Minibinder design against a bacterial Mop domain-containing protein

The target was a bacterial Mop domain-containing protein. Its site spanned the strand segments 82–86, 100–102 and 124–128, with neighboring loops, including residues 68–71, and a helical residue at 119.

Target sequence: MNISARNIWPGTVTHIETGAVNDVVSVKLRGGAVVTSVITKNSVQRLGLKEGSQAMVVIKASSVMLGLDIQPAKISARNVLPGTVKAIEPGVVNDVVTVDLAGGDLLCSVITANSVKRLDLAPGKLVVGIIKASEVMLATE

Starting binder: GSSFYESIMKEVKEYFGDDSLEAKEYALEVIKQFIKHASNVLEDYEKKGDLSEEDREYVENLRRYLKELERAAKELERELEEAESQ

This is the structural model for those sequences.
Amino acid sequence: MNISARNIWPGTVTHIETGAVNDVVSVKLRGGAVVTSVITKNSVQRLGLKEGSQAMVVIKASSVMLGLDIQPAKISARNVLPGTVKAIEPGVVNDVVTVDLAGGDLLCSVITANSVKRLDLAPGKLVVGIIKASEVMLATE
Amino acid sequence: GSSFYESIMKEVKEYFGDDSLEAKEYALEVIKQFIKHASNVLEDYEKKGDLSEEDREYVENLRRYLKELERAAKELERELEEAESQ
Repeated sequence: MNISARNIWPGTVTHIETGAVNDVVSVKLRGGAVVTSVITKNSVQRLGLKEGSQAMVVIKASSVMLGLDIQPAKISARNVLPGTVKAIEPGVVNDVVTVDLAGGDLLCSVITANSVKRLDLAPGKLVVGIIKASEVMLATE
Repeated sequence: GSSFYESIMKEVKEYFGDDSLEAKEYALEVIKQFIKHASNVLEDYEKKGDLSEEDREYVENLRRYLKELERAAKELERELEEAESQ
């Protein structure tokens, strides 16, 4: 099966940190992972989001980086999600990597074949999924 | 080739610029996070009963990585304890 270029998960808003222009919205997925999104106040208001709200988390597969990132203090506003490579679908230029987040949630990443080789990715291998919070989109059903 | 443990240690050395006790303590924290995650994934699959051939291979590979990390964590813990005894 070709995994789409987007990750779409239902979740529950657990926290909203209000800023001057943007709000930081934390969403807990069914499997337990917490994903943080940075969106405008207008978007939060338009979507009617508050703690307890149901929301869909939407992330482009091309926005998901994979690696062994252990520099959380150097990179602000990022999601750092531990994962296990479940499958790799080879392509000509890019590979589609499916990552198990535990609890039944899967993360799809589209990265170059060279990156897959450089990281020595294979099913069962542990990785970190890295997504900028500004690239996490939220929607209501 | 290079083990997953060796990859973690390489990243830690890049952060700290050395392999000090502080660097080893950080590496142990990172390894424990991966052990916890791997254990959670394996627990999910243990609940499923019969596994497909693909899932069986995936679980088998993950168990191998988990054993590697568990050995590495024990070694780091021993090294840190020995340093405290000196």

The 86-residue binder met this surface with three helices. All structures and binding effects described here were computed, and none was checked by experiment. Each mutant was made from, and compared with, the best design so far, called the template.

1. F34V+Y65W ranked far lower than the starting template. The binder's F34, on helix 2, had rested against target L68, L126, V127 and V128, while Y65 on helix 3 lay over target G124 and K125. The mutant had no reliable docked structure. Valine may have underfilled a hydrophobic patch, or tryptophan crowded its neighbors, but the effects could not be separated.

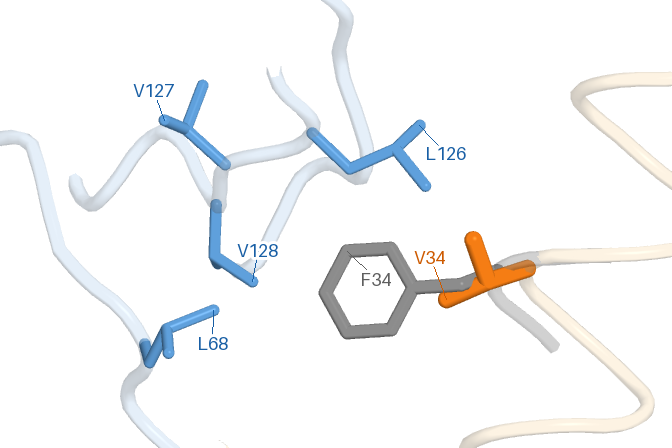
F34V laid onto the earlier design's pose beside target L68 and L126–V128, with the old side chain gray, the new one orange and target residues blue. Here and below, any dashes link polar atoms that lie close in one sampled model; only those that persist from model to model count as bonds in the text.

2. V41A+Y45P was predicted to diminish binding sharply. On binder helix 2, V41 had packed against target D100 and A102, and Y45 had hydrogen-bonded to target K86. No dependable pose emerged. Alanine offers less packing surface, and proline both lacks the hydroxyl and tends to disrupt helices, so either swap could have contributed.

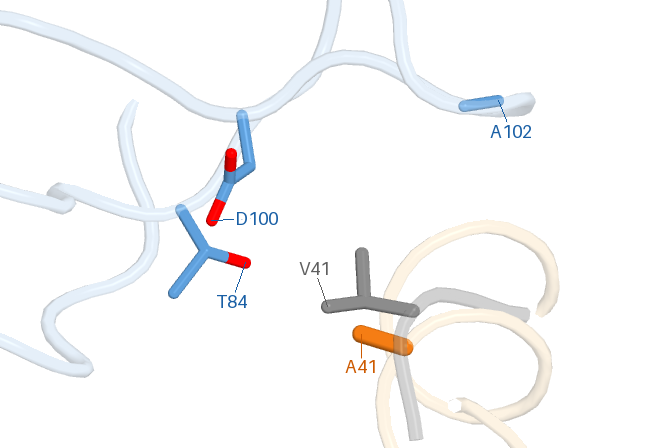
V41A with target T84, D100 and A102.

3. F34W scored far below the template. The phenylalanine's fit against target L68 and L126–V128 gave way to an uncertain placement of the whole binder. Tryptophan is also aromatic and largely nonpolar, which suggests that its larger ring system did not suit the space.

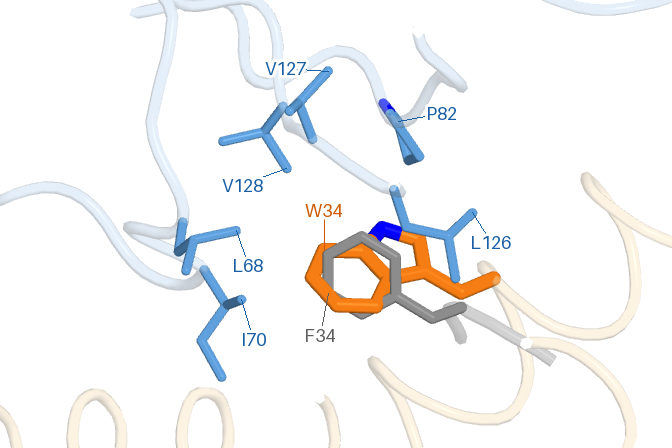
F34W among target L68, I70, P82 and L126–V128.

4. F34L was expected to reduce affinity greatly, and the binder again could not be placed with confidence. Leucine kept the hydrophobic character but gave up the flat ring. Taken with the tryptophan result, this suggested that the patch around target L126 favored phenylalanine's particular size and shape.

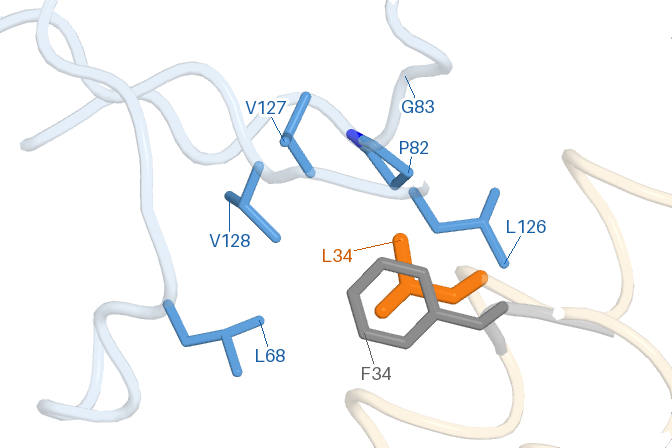
F34L near target L68, P82 and L126–V128.

5. H37L ranked about level with the template, which stayed in place. The histidine on binder helix 2 had touched target P82, G83 and L101 and hydrogen-bonded to the side chain and backbone of T84. Leucine kept only the packing on P82 and G83, and binder F34 and L62 also lost some packing. Binder Y58, however, gained a hydrogen bond to target T84 and contact with V85, which may have compensated.

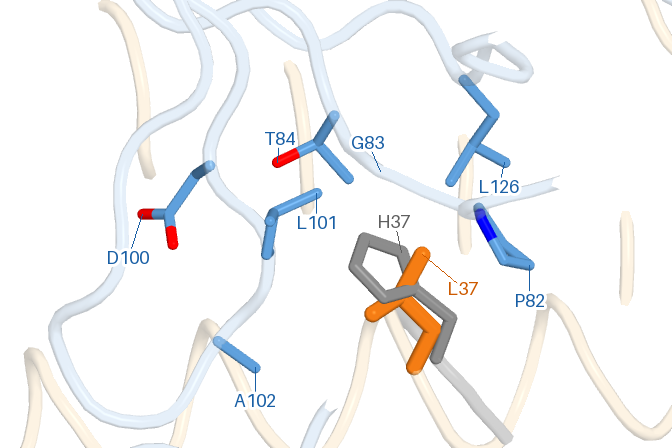
H37L beside target P82–T84 and D100–A102.

6. S7Q was predicted to boost binding and became the new template. The serine on binder helix 1 had only grazed target L68. Glutamine packed against that leucine and hydrogen-bonded to target K125 and the backbone of L119. Its extra length probably let it cover nonpolar surface while bringing its amide to polar partners.

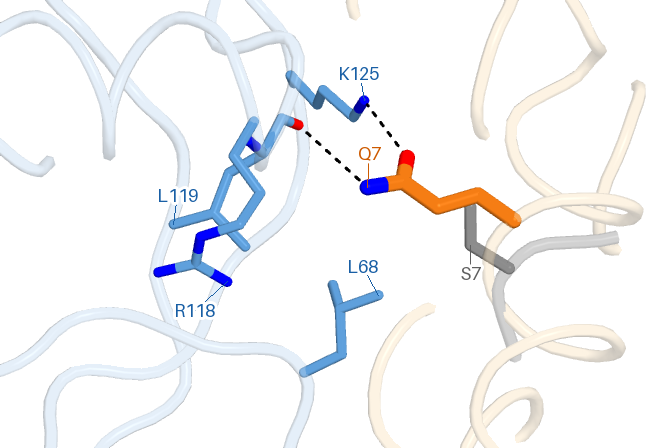
S7Q with target L68, R118, L119 and K125.

7. E11R+L69S scored below the S7Q template. On binder helix 1, E11 had packed against target L68 and I70; arginine kept L68, lost I70 and hydrogen-bonded to the backbone of target R118. On helix 3, serine gave up the faint contact of binder L69 with target L126. Binder F4 and F34 also came away from target L68. The lost packing may have outweighed new contacts, though neither swap could be blamed alone.

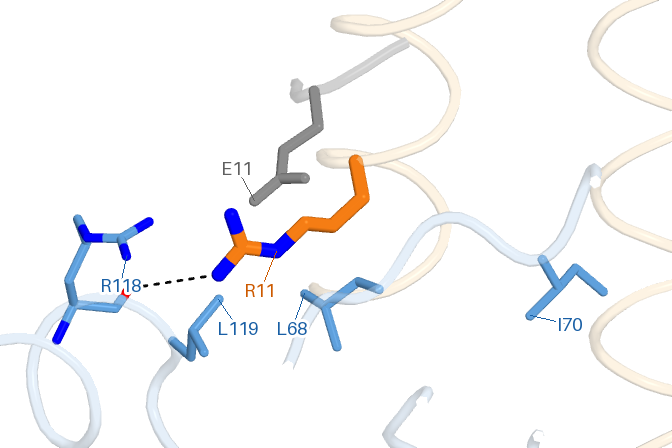
E11R near target L68, I70, R118 and L119.

8. E11S made the modelled interaction much weaker. Serine hardly reached target L68 and no longer met I70. Binder A38 and L62 lost contact with target L126, although binder L69 gained it. Glutamate's methylene groups had probably supplied useful packing, which a short side chain could not replace.

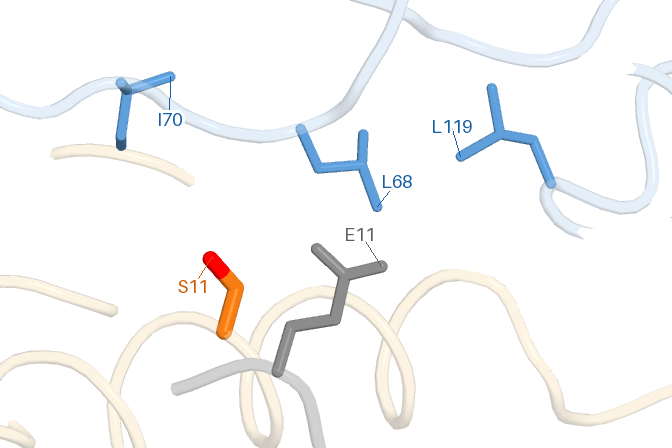
E11S beside target L68, I70 and L119.

9. Q7E left predicted binding essentially unchanged and was not adopted. Glutamate formed a salt bridge with target K125 but gave up glutamine's packing on L68 and its hydrogen bond to the L119 backbone. The charge pair may have offset those losses. Both residues, unlike the original serine, were long enough to engage the lysine.

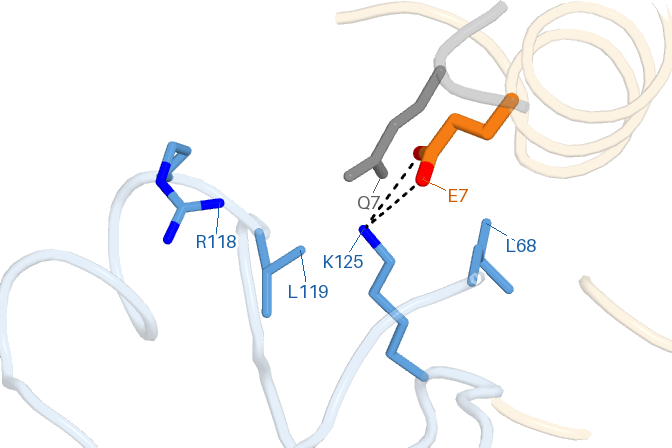
Q7E with target L68, R118, L119 and K125.

10. Y15A scored on a par with the template, which was retained. The tyrosine on binder helix 1 had leaned on target P72, whereas alanine made no lasting contact. That loop contact apparently contributed little, despite the size of the ring.

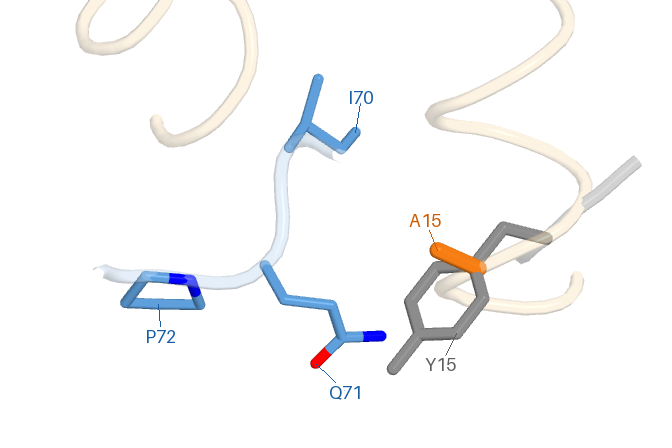
Y15A next to target I70, Q71 and P72.

11. Y26M was expected to reduce affinity. The tyrosine on binder helix 2 had both packed against target I70 and hydrogen-bonded to the backbone of D69. Methionine preserved only the packing, suggesting that this loop rewarded a side chain able to reach its exposed backbone with a polar group.

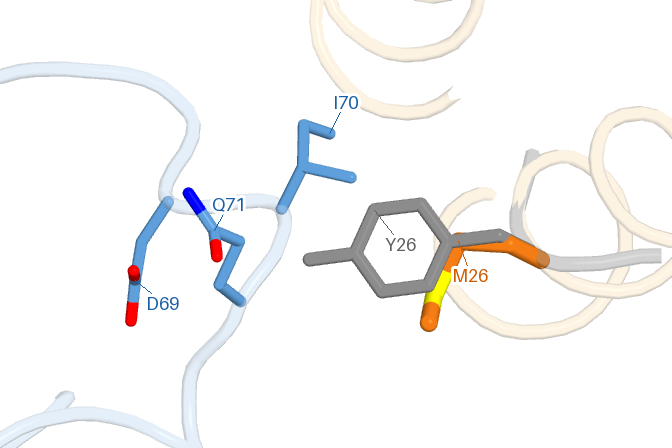
Y26M beside target D69, I70 and Q71.

12. Y45L ranked far lower. The binder's tyrosine had hydrogen-bonded to target K86, while the shorter, nonpolar leucine found no stable partner on the target. Losing the hydroxyl was a plausible cause, although one hydrogen bond may not account for so large a drop.

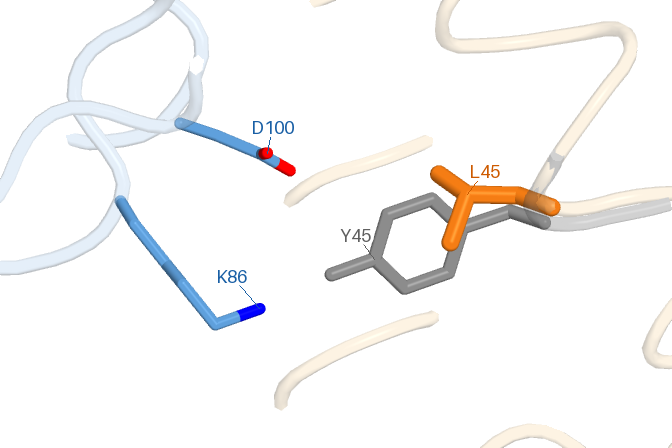
Y45L with target K86 and D100.

13. Y15K+F34L was predicted to diminish binding substantially. Binder K15 traded the tyrosine's contact with target P72 for a salt bridge to D69 and packing on Q71. Binder L34 held on to target L126 but lost L68, V127 and V128. Because F34L alone had also ranked far lower, it was the likelier cause, and the new salt bridge did not make up the difference.

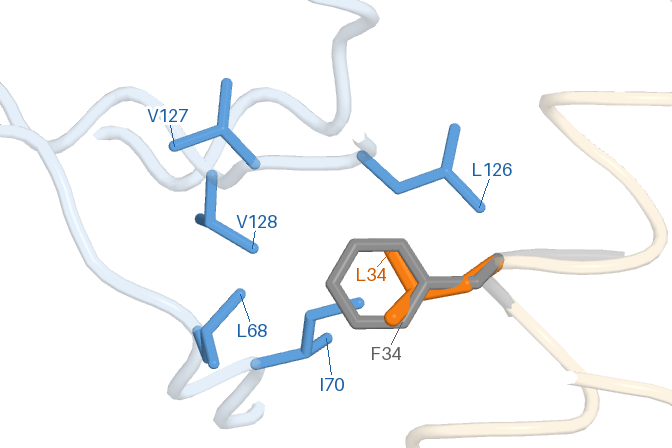
F34L among target L68, I70 and L126–V128.

14. Y26L+Y45H scored far below the template. The two binder tyrosines had hydrogen-bonded to the backbone of target D69 and to K86, respectively, and the mutant yielded no trustworthy pose. Leucine has no hydroxyl, and histidine has less reach than tyrosine. The result agreed with the earlier single swaps at these positions without showing which mattered more here.

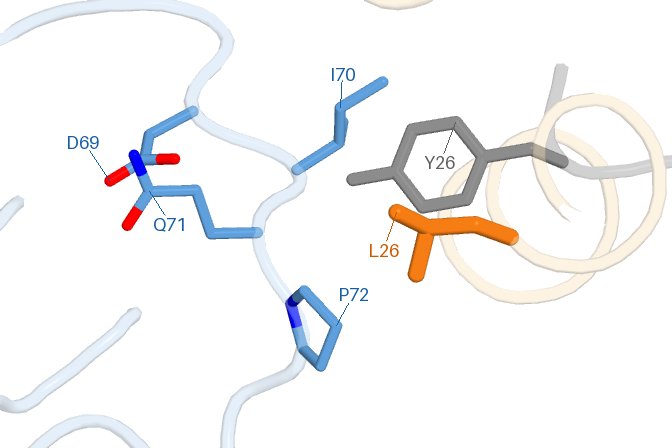
Y26L near target D69, I70, Q71 and P72.

15. With L62Y, the modelled interaction became far weaker. The leucine on binder helix 3 had sat against target T84 and L126, and with tyrosine the docking was uncertain. A longer, rigid ring with a polar tip probably could not be accommodated against these strands.

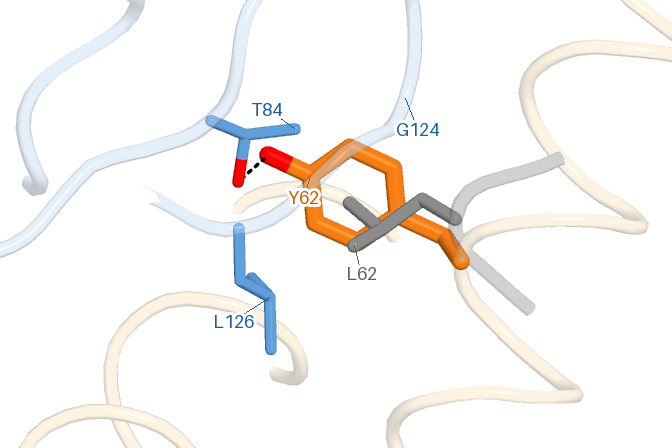
L62Y with target T84, G124 and L126.

16. V12T ranked lower. The valine on binder helix 1 had packed against target I70, and threonine did not sustain that contact. The two are nearly the same size, so placing a hydroxyl instead of a methyl beside the isoleucine was the likely cost. Binder Y26 gained a hydrogen bond to the target I70 backbone, but this did not compensate.

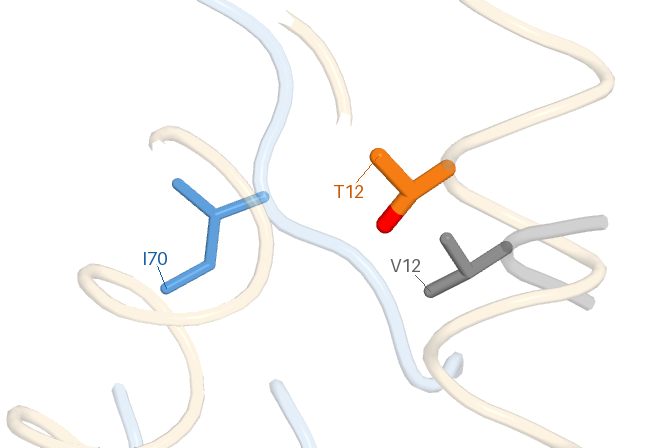
V12T beside target I70.

17. Q33M was expected to enhance affinity and joined S7Q in the template. The glutamine on binder helix 2 had just brushed target P82, whereas methionine packed against both P82 and I70. A flexible, nonpolar side chain plausibly filled the space between them better than an amide. Binder Y26 again bonded to the target I70 backbone, but that bond had also appeared in lower-ranked mutants and was an unlikely explanation.

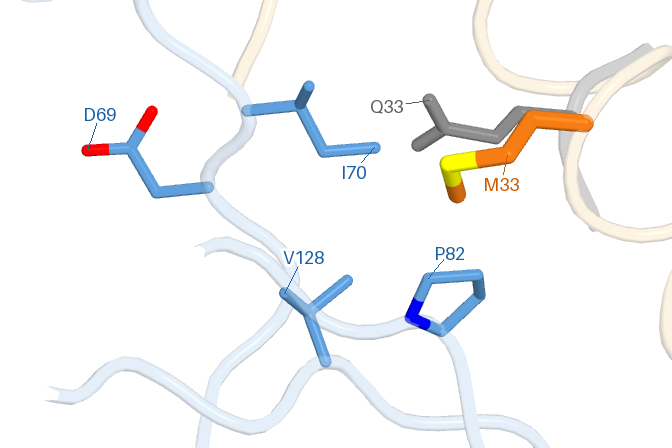
Q33M among target D69, I70, P82 and V128.

18. F4L+D44E scored above the S7Q+Q33M template and was carried forward. On binder helix 1, L4 kept the phenylalanine's packing on target L68 and L126 but not on K125. On helix 2, E44 kept the hydrogen bond to the target G103 backbone and added packing on A102, while coming close to the like-charged D100. Binder Y15 lost contact with target P72. Glutamate's extra reach may have helped, but these mixed changes did not clearly explain the gain, and neither swap was tried alone.

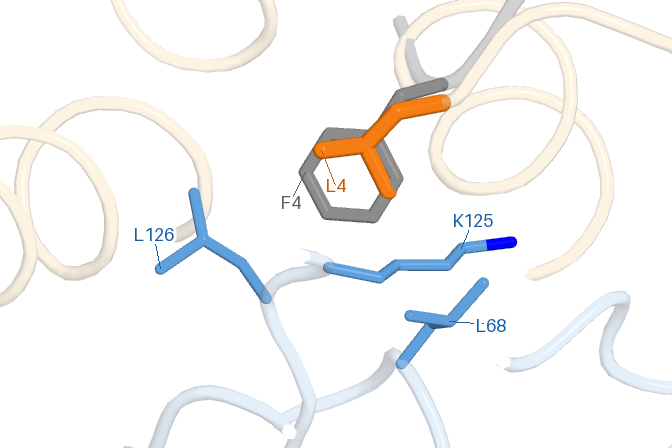
F4L with target L68, K125 and L126.

The best design overall was F4L+S7Q+Q33M+D44E. It ranked far higher than the starting binder, and its interface was predicted with confidence.

Final binder: GSSLYEQIMKEVKEYFGDDSLEAKEYALEVIKMFIKHASNVLEEYEKKGDLSEEDREYVENLRRYLKELERAAKELERELEEAESQ

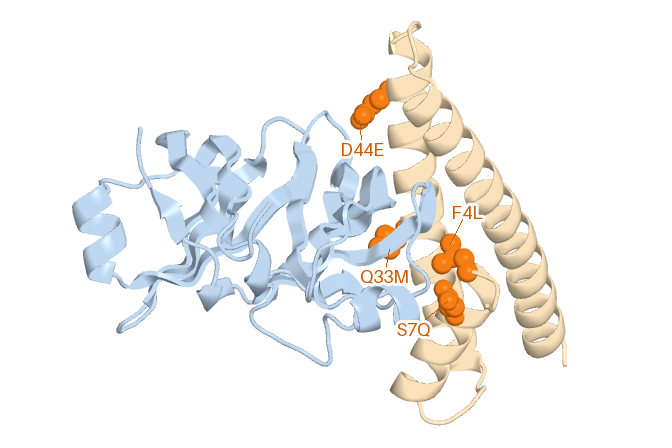
The whole final complex, with the target pale blue, the binder pale orange and the side chains that differ from the start as orange spheres.

The predictions favored a closely fitted nonpolar center on this target. Binder position 34 needed phenylalanine against target L126–V128, and position 62 preferred leucine to tyrosine against target T84 and L126. Around target I70, nonpolar side chains did best: valine at binder position 12 and methionine at 33, the latter also reaching target P82 and V128.

Around that center, the models favored long side chains with polar tips: glutamine or glutamate at binder position 7 for target K125, tyrosine at 26 for the backbone of the target's 69–71 loop, and tyrosine at 45 near target K86. Glutamate at 11 was also worth keeping. The final model no longer showed the earlier contacts of binder positions 11, 12 and 45, so the case for them rested on the rankings. Binder L4 and E44 were supported only as a pair, while positions 15 and 37 tolerated the single swaps tried. Binder D55 and Y58, facing target K86 and D100, were never varied.

The changes to avoid, by these predictions, were resizing F34, enlarging L62, shortening E11, making position 12 polar and replacing Y26 or Y45. Added salt bridges and hydrogen bonds did not rescue mutants that had lost nonpolar packing at the center.